The target is a cytidylate kinase family protein from Candidatus Parvarchaeota: MIITVSGITASGKTTLAKGLADELNLEYISGSSKLKALLPVKTFNSWESKDGMKMIHLRLKNPVFDKKLDLALLRTIRKSDNIVVDSWTIPWLLKSNDNILKIYVKAPIDVRARRVSVRDNIPYKSALEITKKKDLLTAGVYKKLYKIDVAKDLAPFDLVIDSSKLDKDNLRDLCVDFIFKFFKV

The starting design is a 71-residue minibinder: SEEEEVRRVERFVSEAIASAEAGHPREALKAVLKQVLLTPEDTEAFERLREAVHRLYPMTREVEARRRAAQ

A model of the two together, with the target as the first chain:
């Protein structure tokens, strides 16, 4: 049972991925955490911070670490049977089969900006600008590297779900039901 | 033999259900799910484990609902 969870800034993908891993007794793997570990500079708490944004510009200029991460994730997935992978891009790089479920989580920009505002304790107007900028720059990295639009090219996904009108527990429970049916549990 | 495996799984499931009824439904569900993931899908043992998942999952939701109501 391999589950991938993707989505853009503050879509709810990480919350869902962790919830599914915990509920289903699967190993949780974060692409973002592994990418931070590969970067040649200091660690930072948030991609939306000044230091995080500097790293996104560096990645846009030269996405070698993004490619390195994705190759390492693909190797990990091929050796694993029971994982949840939290990644922006891996579903486009990963061959589909009956053992892999690809989930995309979306939410409207106003909802995502509000989530950033609360998480980072910043004014909503600032969070909105940062969320838009992060989405634009990060999508640019992946368009340069893989020629994909991570917000629009959703054909690889088996399930596309909006996180804005359900609480996190109800969203997780709906996905669990889908997972049970997809994997015939 | 397949009959021996089914008997072992039925005993395992009975213990998991008893543990869930004693107040540990999440741990019980996780243990059963681990066995589901290790068991070939075309077996009677798999069907017993799958049935157990469908019994245990609602019990975990009942505990969660009571926890929320107490807040």
């Amino acid at each position: 049972m391999i589950i991938t969870v993707s989505g853009i800034t503050a879509s709810g993908k990480t919350t869902l991925a962790k919830g599914l891993a915990d509920e289903l007794n699967l190993e949780y793997i974060s692409g973002s955490s592994k990418l931070k570990a590969l970067l040649p500079v200091k660690t930072f708490n948030s991609w939306e911070s000044k230091d995080g944004m500097k790293m996104i510009h560096l990645r846009l200029k030269n996405p070698v670490f993004d490619k390195k991460l994705d190759l390492a994730l693909l190797r990990t997935i091929r050796k694993s049977d029971n994982i949840v992978v939290d990644s922006w891009t891996i579903p486009w790089l990963l061959k589909s089969n009956d053992n892999i479920l690809k989930i995309y989580v979306k939410a409207p920009i106003d909802v995502r900006a509000r989530r950033v505002s609360v998480r980072d304790n910043i004014p909503y107007k600032s969070a909105l600008e940062i969320t838009k900028k992060k989405d634009l720059l990060t999508a640019g990295v992946y368009k340069k590297l893989y020629k994909i639009d991570v917000a629009k090219d959703l054909a690889p996904f088996d399930l596309v779900i909006d996180s804005s009108k359900l609480d996190k527990d109800n969203l997780r429970d709906l996905c669990v039901d889908f997972i049970f049916k997809f994997f015939k549990v | 033999s397949e009959e021996e495996e089914v008997r072992r799984v039925e005993r395992f499931v009975s213990e998991a259900i008893a543990s869930a009824e004693a107040g540990h439904p999440r741990e019980a569900l996780k243990a059963v799910l681990k066995q589901v993931l290790l068991t070939p899908e075309d077996t009677e043992a798999f069907e017993r484990l799958r049935e157990a998942v469908h019994r245990l999952y609602p019990m975990t939701r009942e505990v969660e609902a009571r926890r929320r109501a107490a807040q």

The site is formed by the target's helical residues D22–L24, D169, R172, D173, V176, D177, F180 and F183, and its loop residues M1, N25, L26, N82, K184 and V185. The binder meets this partly acidic, partly hydrophobic surface with helices 2 and 3. All structures and binding changes here are computed, and none has been checked by measurement. Each round mutates the reference, the best binder so far, which is initially the starting design.

Round 1 makes V9L and L29R, and the modelled interface deteriorates. V9, in helix 1, has no steady target contact, and L29, in helix 2, only grazes the target's E23. The variant cannot be placed reliably on the target, a result these sparse contacts do not explain.

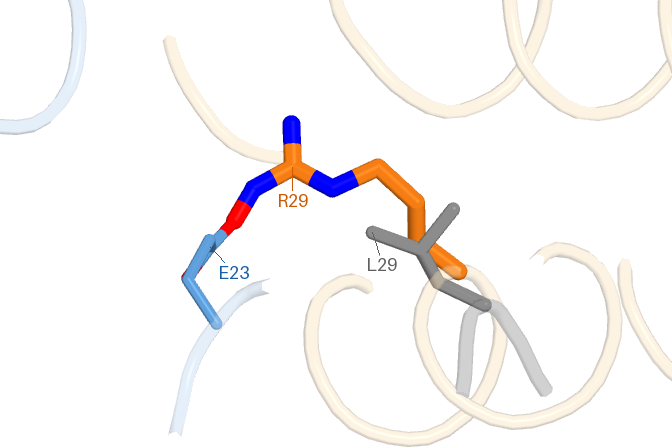
L29R near the target's E23, with the old side chain in gray, the new one in orange and target residues in blue. Throughout, dashed lines are the polar contacts of just the one model drawn; the discussion ignores those that don't recur across predictions.

Round 2 pairs L33A with R50N and is predicted to bind more weakly. L33, in helix 2, lies against the target's L24 and F180, while R50, in helix 3, rests on its V185. The variant has no dependable binding mode. Both mutations shorten a side chain that covers hydrophobic surface, so either could be responsible.

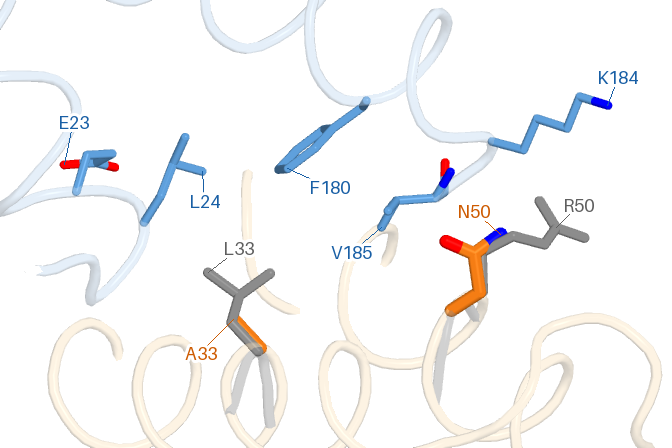
L33A and R50N with the target's L24, F180 and V185, the variant overlaid on the earlier pose.

Round 3 makes L37Y, and predicted affinity rises sharply. In helix 2, leucine touches the target's M1 and N82. Tyrosine keeps both, reaches the target's L26 and hydrogen-bonds to the backbone of its L24. A broad ring with a polar tip appears to suit this mix of nonpolar side chains and exposed backbone, outweighing the lost contact between binder V36 and target V185. This variant becomes the reference.

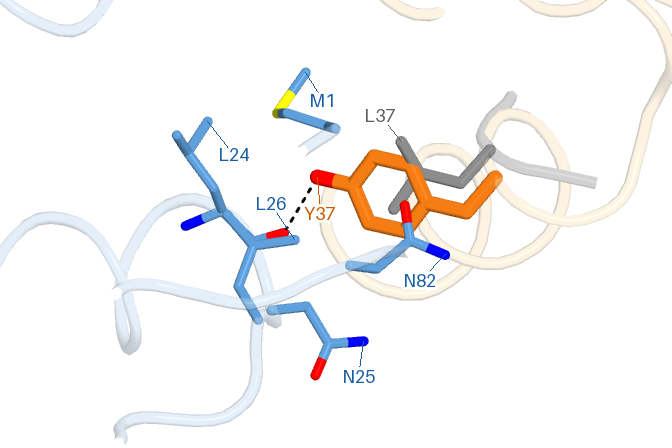
L37Y among the target's M1, L24, L26 and N82.

Round 4 introduces T60Y, which is computed to be unfavorable. The threonine in helix 3 hardly reaches the target's E23, whereas tyrosine leans against it and forms a hydrogen bond. However, binder R61 loses its salt bridge to E23. That exchange may be a poor one, even though two like-charge pairings also disappear.

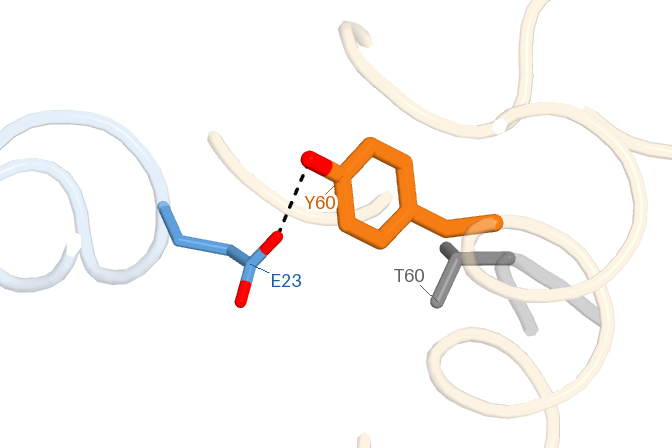
T60Y beside the target's E23.

In round 5, K30V and E41K are made together, and the modelled interface improves. In helix 2, valine gives up lysine's salt bridge and hydrogen bonds around the target's D22 and N25, keeping only a packing contact with N25. Binder R26 trades its D22 salt bridge for hydrogen bonds to the backbone of D22 and E23. In the binder's loop, E41 only brushes the target's F183, but K41 hydrogen-bonds to that residue's backbone. Neither mutation can be credited alone, and both enter the reference.

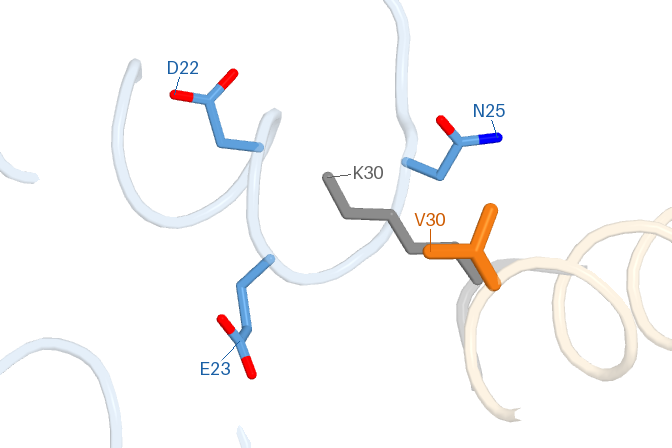
K30V next to the target's D22, E23 and N25.

Round 6 combines R50V and Y57S, and predicted affinity falls steeply. In helix 3, R50 covers the target's V185, and Y57 spreads over its E23, V176 and F180. No reliable complex emerges for the variant, possibly because the smaller side chains leave these surfaces uncovered.

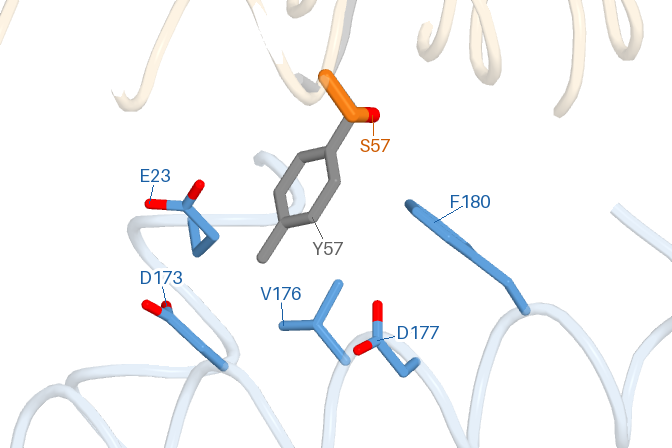
Y57S facing the target's E23, V176 and F180, the variant overlaid on the earlier pose.

Round 7 tests E64Q, which is expected to hurt badly. E64, in helix 3, sits near the target's D169, so removing its charge might seem to relieve repulsion. Instead the binder shifts, and Q64 hydrogen-bonds to the side chain and backbone of the target's D22. Binder R26 leaves E23 for D22, and binder Y37 picks up the target's D81 and N99. The glutamate may help define the original orientation.

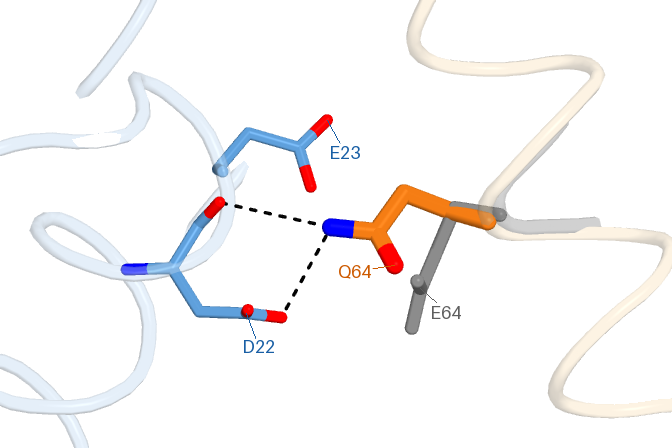
E64Q with the target's D22 and E23, the old binder overlaid on the new pose.

With Y37K and Y57R, the round 8 variant is predicted to bind far more weakly. K37 hydrogen-bonds to the backbone of the target's L24 and N25 and still touches N82, but loses the ring's contacts with M1 and L26. R57 leaves the target's E23, stays on V176 and F180, and adds salt bridges to D173 and D177. The lost packing at position 37 is a plausible cause, though this round cannot separate the mutations.

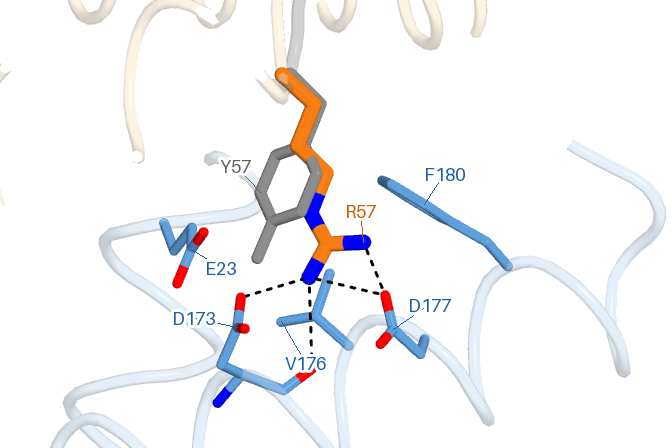
Y57R among the target's D173, V176, D177 and F180.

Round 9 brings H54F and R68Y, both in helix 3, and the modelled interface deteriorates severely. H54 lies against the target's F180 and V185 and hydrogen-bonds to the V185 backbone, while R68 forms a salt bridge with its D169. The variant's position on the target is uncertain. Phenylalanine cannot supply that side-chain hydrogen bond and tyrosine lacks the charge, so either loss could matter.

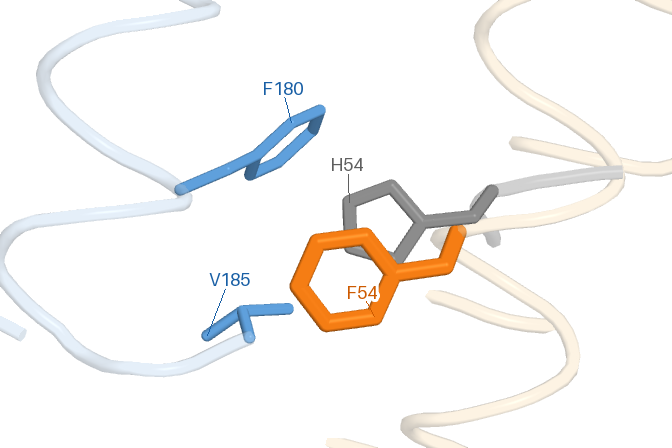
H54F beside the target's F180 and V185.

Round 10 makes V30K and Y57R, and predicted affinity rises. The restored K30 regains its salt bridge and hydrogen bonds at the target's D22 and N25, and binder R26 pairs with D22 again. R57 loses tyrosine's contact with the target's E23 but still covers V176 and F180, adding a salt bridge to D177 and a hydrogen bond to the D173 backbone. Arginine's long stem and charged tip seem to suit a hydrophobic patch bordered by acids, although the credit belongs to the pair. The result also points to Y37K as the likelier problem in round 8. The reference now carries K30, Y37, K41 and R57.

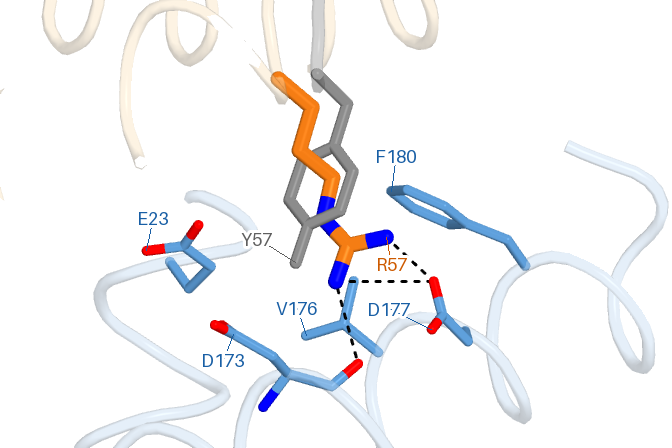
Y57R with the target's D173, V176, D177 and F180.

Round 11 pairs L33Y with R50K and is computed to be strongly unfavorable. Y33 meets the target's L24 and F180 as leucine does, and K50 still touches its V185. Binder V36 loses V185, while binder H54 gains F180. These small differences do not explain so large a drop.

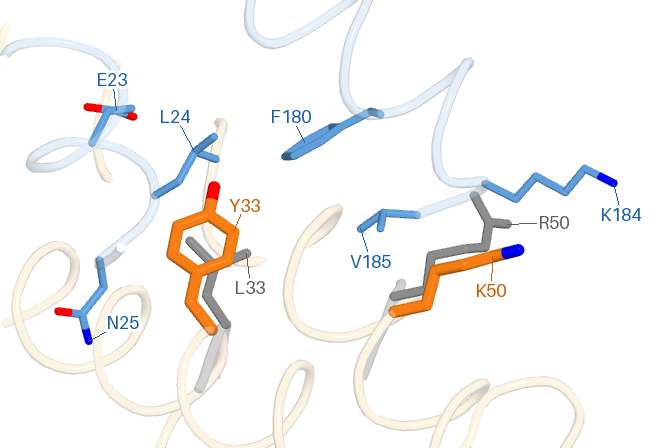
L33Y and R50K against the target's L24, F180 and V185.

In round 12, L33F and Y37F are expected to hurt considerably. F33 keeps the target's L24 and F180 and adds E23. F37 retains M1, L26 and N82, but merely rests against the target's L24 where tyrosine hydrogen-bonds to its backbone. Binder V36 again loses the target's V185. The missing hydroxyl, extra bulk at position 33, or both may be to blame.

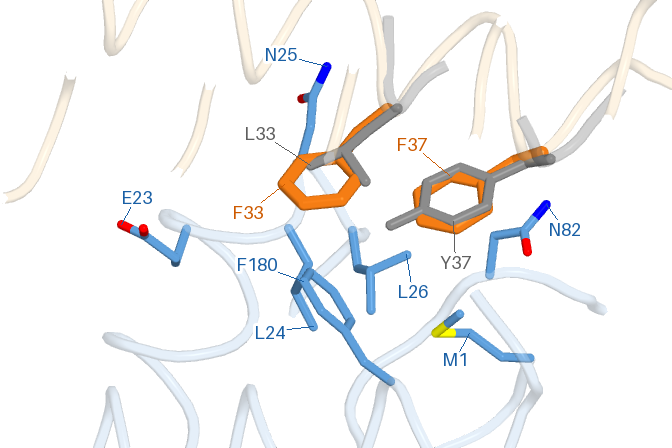
L33F and Y37F with the target's M1, L24, L26 and F180.

Round 13 makes R50M, and the binder is predicted to bind much more weakly. Arginine's only steady contact is with the target's V185, which methionine might seem able to cover, yet the variant has no well-defined placement. This single mutation shows that the predictions depend on R50, though that contact does not reveal why.

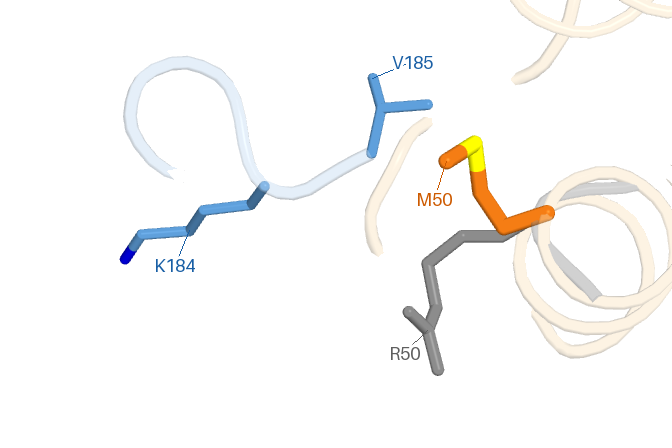
R50M near the target's K184 and V185, the variant overlaid on the earlier pose.

Round 14 combines R26A and Y37K, and predicted affinity falls a long way. In helix 2, A26 has no steady contact to replace arginine's salt bridge with the target's D22. K37 hydrogen-bonds to the backbone of the target's L24 and N25 and touches L26 and N82, but misses M1. New salt bridges from binder R61 to the target's D173 and D177 apparently do not compensate.

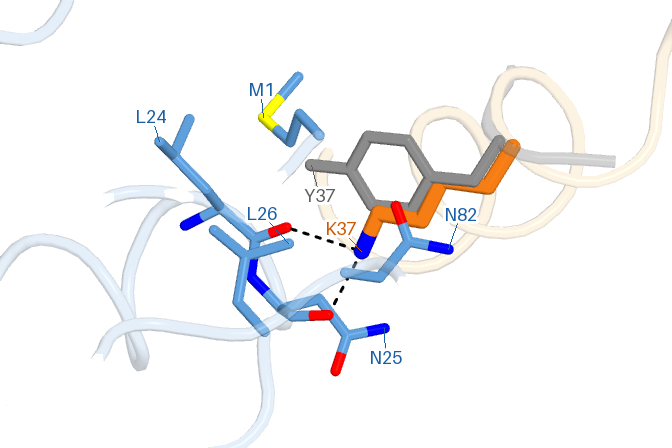
Y37K among the target's M1, L24, N25, L26 and N82.

With Y37L and P58K in round 15, the modelled interface deteriorates markedly. Position 58, in helix 3, has no steady target contact with either residue. L37 keeps the target's M1 and N82 but loses L26 and the hydrogen bond to the L24 backbone. This undoes the gain of round 3 and is the likelier cause, although replacing a proline could also alter the helix.

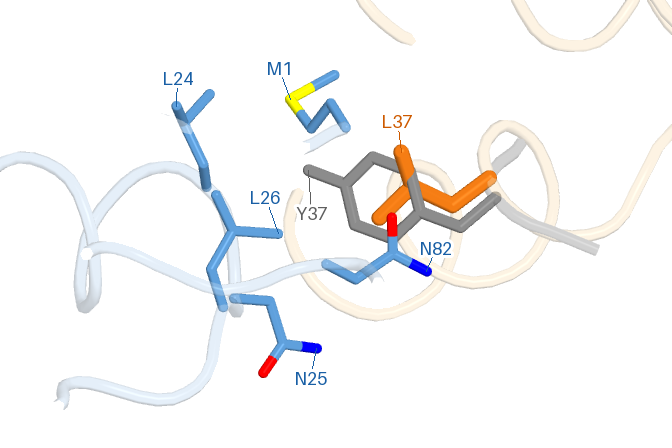
Y37L facing the target's M1, L24, L26 and N82.

Round 16 tests Y37R and K41H, which together are computed to be unfavorable. R37 touches the target's L26 and N82, but loses M1 and hydrogen-bonds to the backbone of N25 instead of L24. H41 only skims the target's F183, without lysine's hydrogen bond. Either loss could contribute.

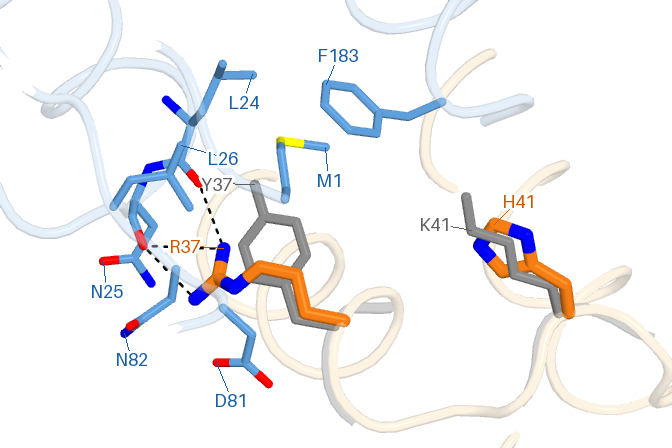
Y37R and K41H with the target's M1, N25, L26, N82 and F183.

The best design overall is the round 10 variant, which differs from the start by L37Y, E41K and Y57R. It is predicted to bind far more tightly than the start, with a confidently modelled interface.

Its sequence is: SEEEEVRRVERFVSEAIASAEAGHPREALKAVLKQVYLTPKDTEAFERLREAVHRLRPMTREVEARRRAAQ

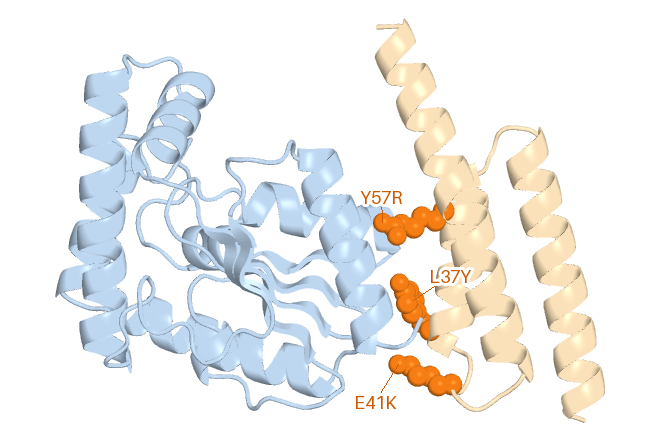
The final complex, with the target in pale blue, the binder in pale orange and the side chains that differ from the start as orange spheres.

Against this target, the predictions most clearly favor tyrosine at binder position 37, where it covers the target's M1, L26 and N82 and hydrogen-bonds to the L24 backbone. They also favor keeping R50 over the target's V185, and E64, which in the best design forms a salt bridge with the target's R172.

The evidence for other positions comes from paired mutations and is less certain. The predictions favor leucine at binder position 33, against the target's L24 and F180, and a large side chain at 57 over V176 and F180, with arginine also reaching D177. Binder K41 and H54 supply hydrogen bonds to the backbone of the target's F183 and V185. Basic residues at binder positions 26 and 68 pair with the target's D22 and D169, while position 30 appears to accept lysine or valine.

The predictions argue against replacing Y37 or R50, neutralizing E64 with glutamine, or placing tyrosine at 60. Variants with alanine or an aromatic ring at 33, or serine at 57, also fare poorly. An added hydrogen bond or salt bridge is not reliably favorable when existing contacts are lost along with it.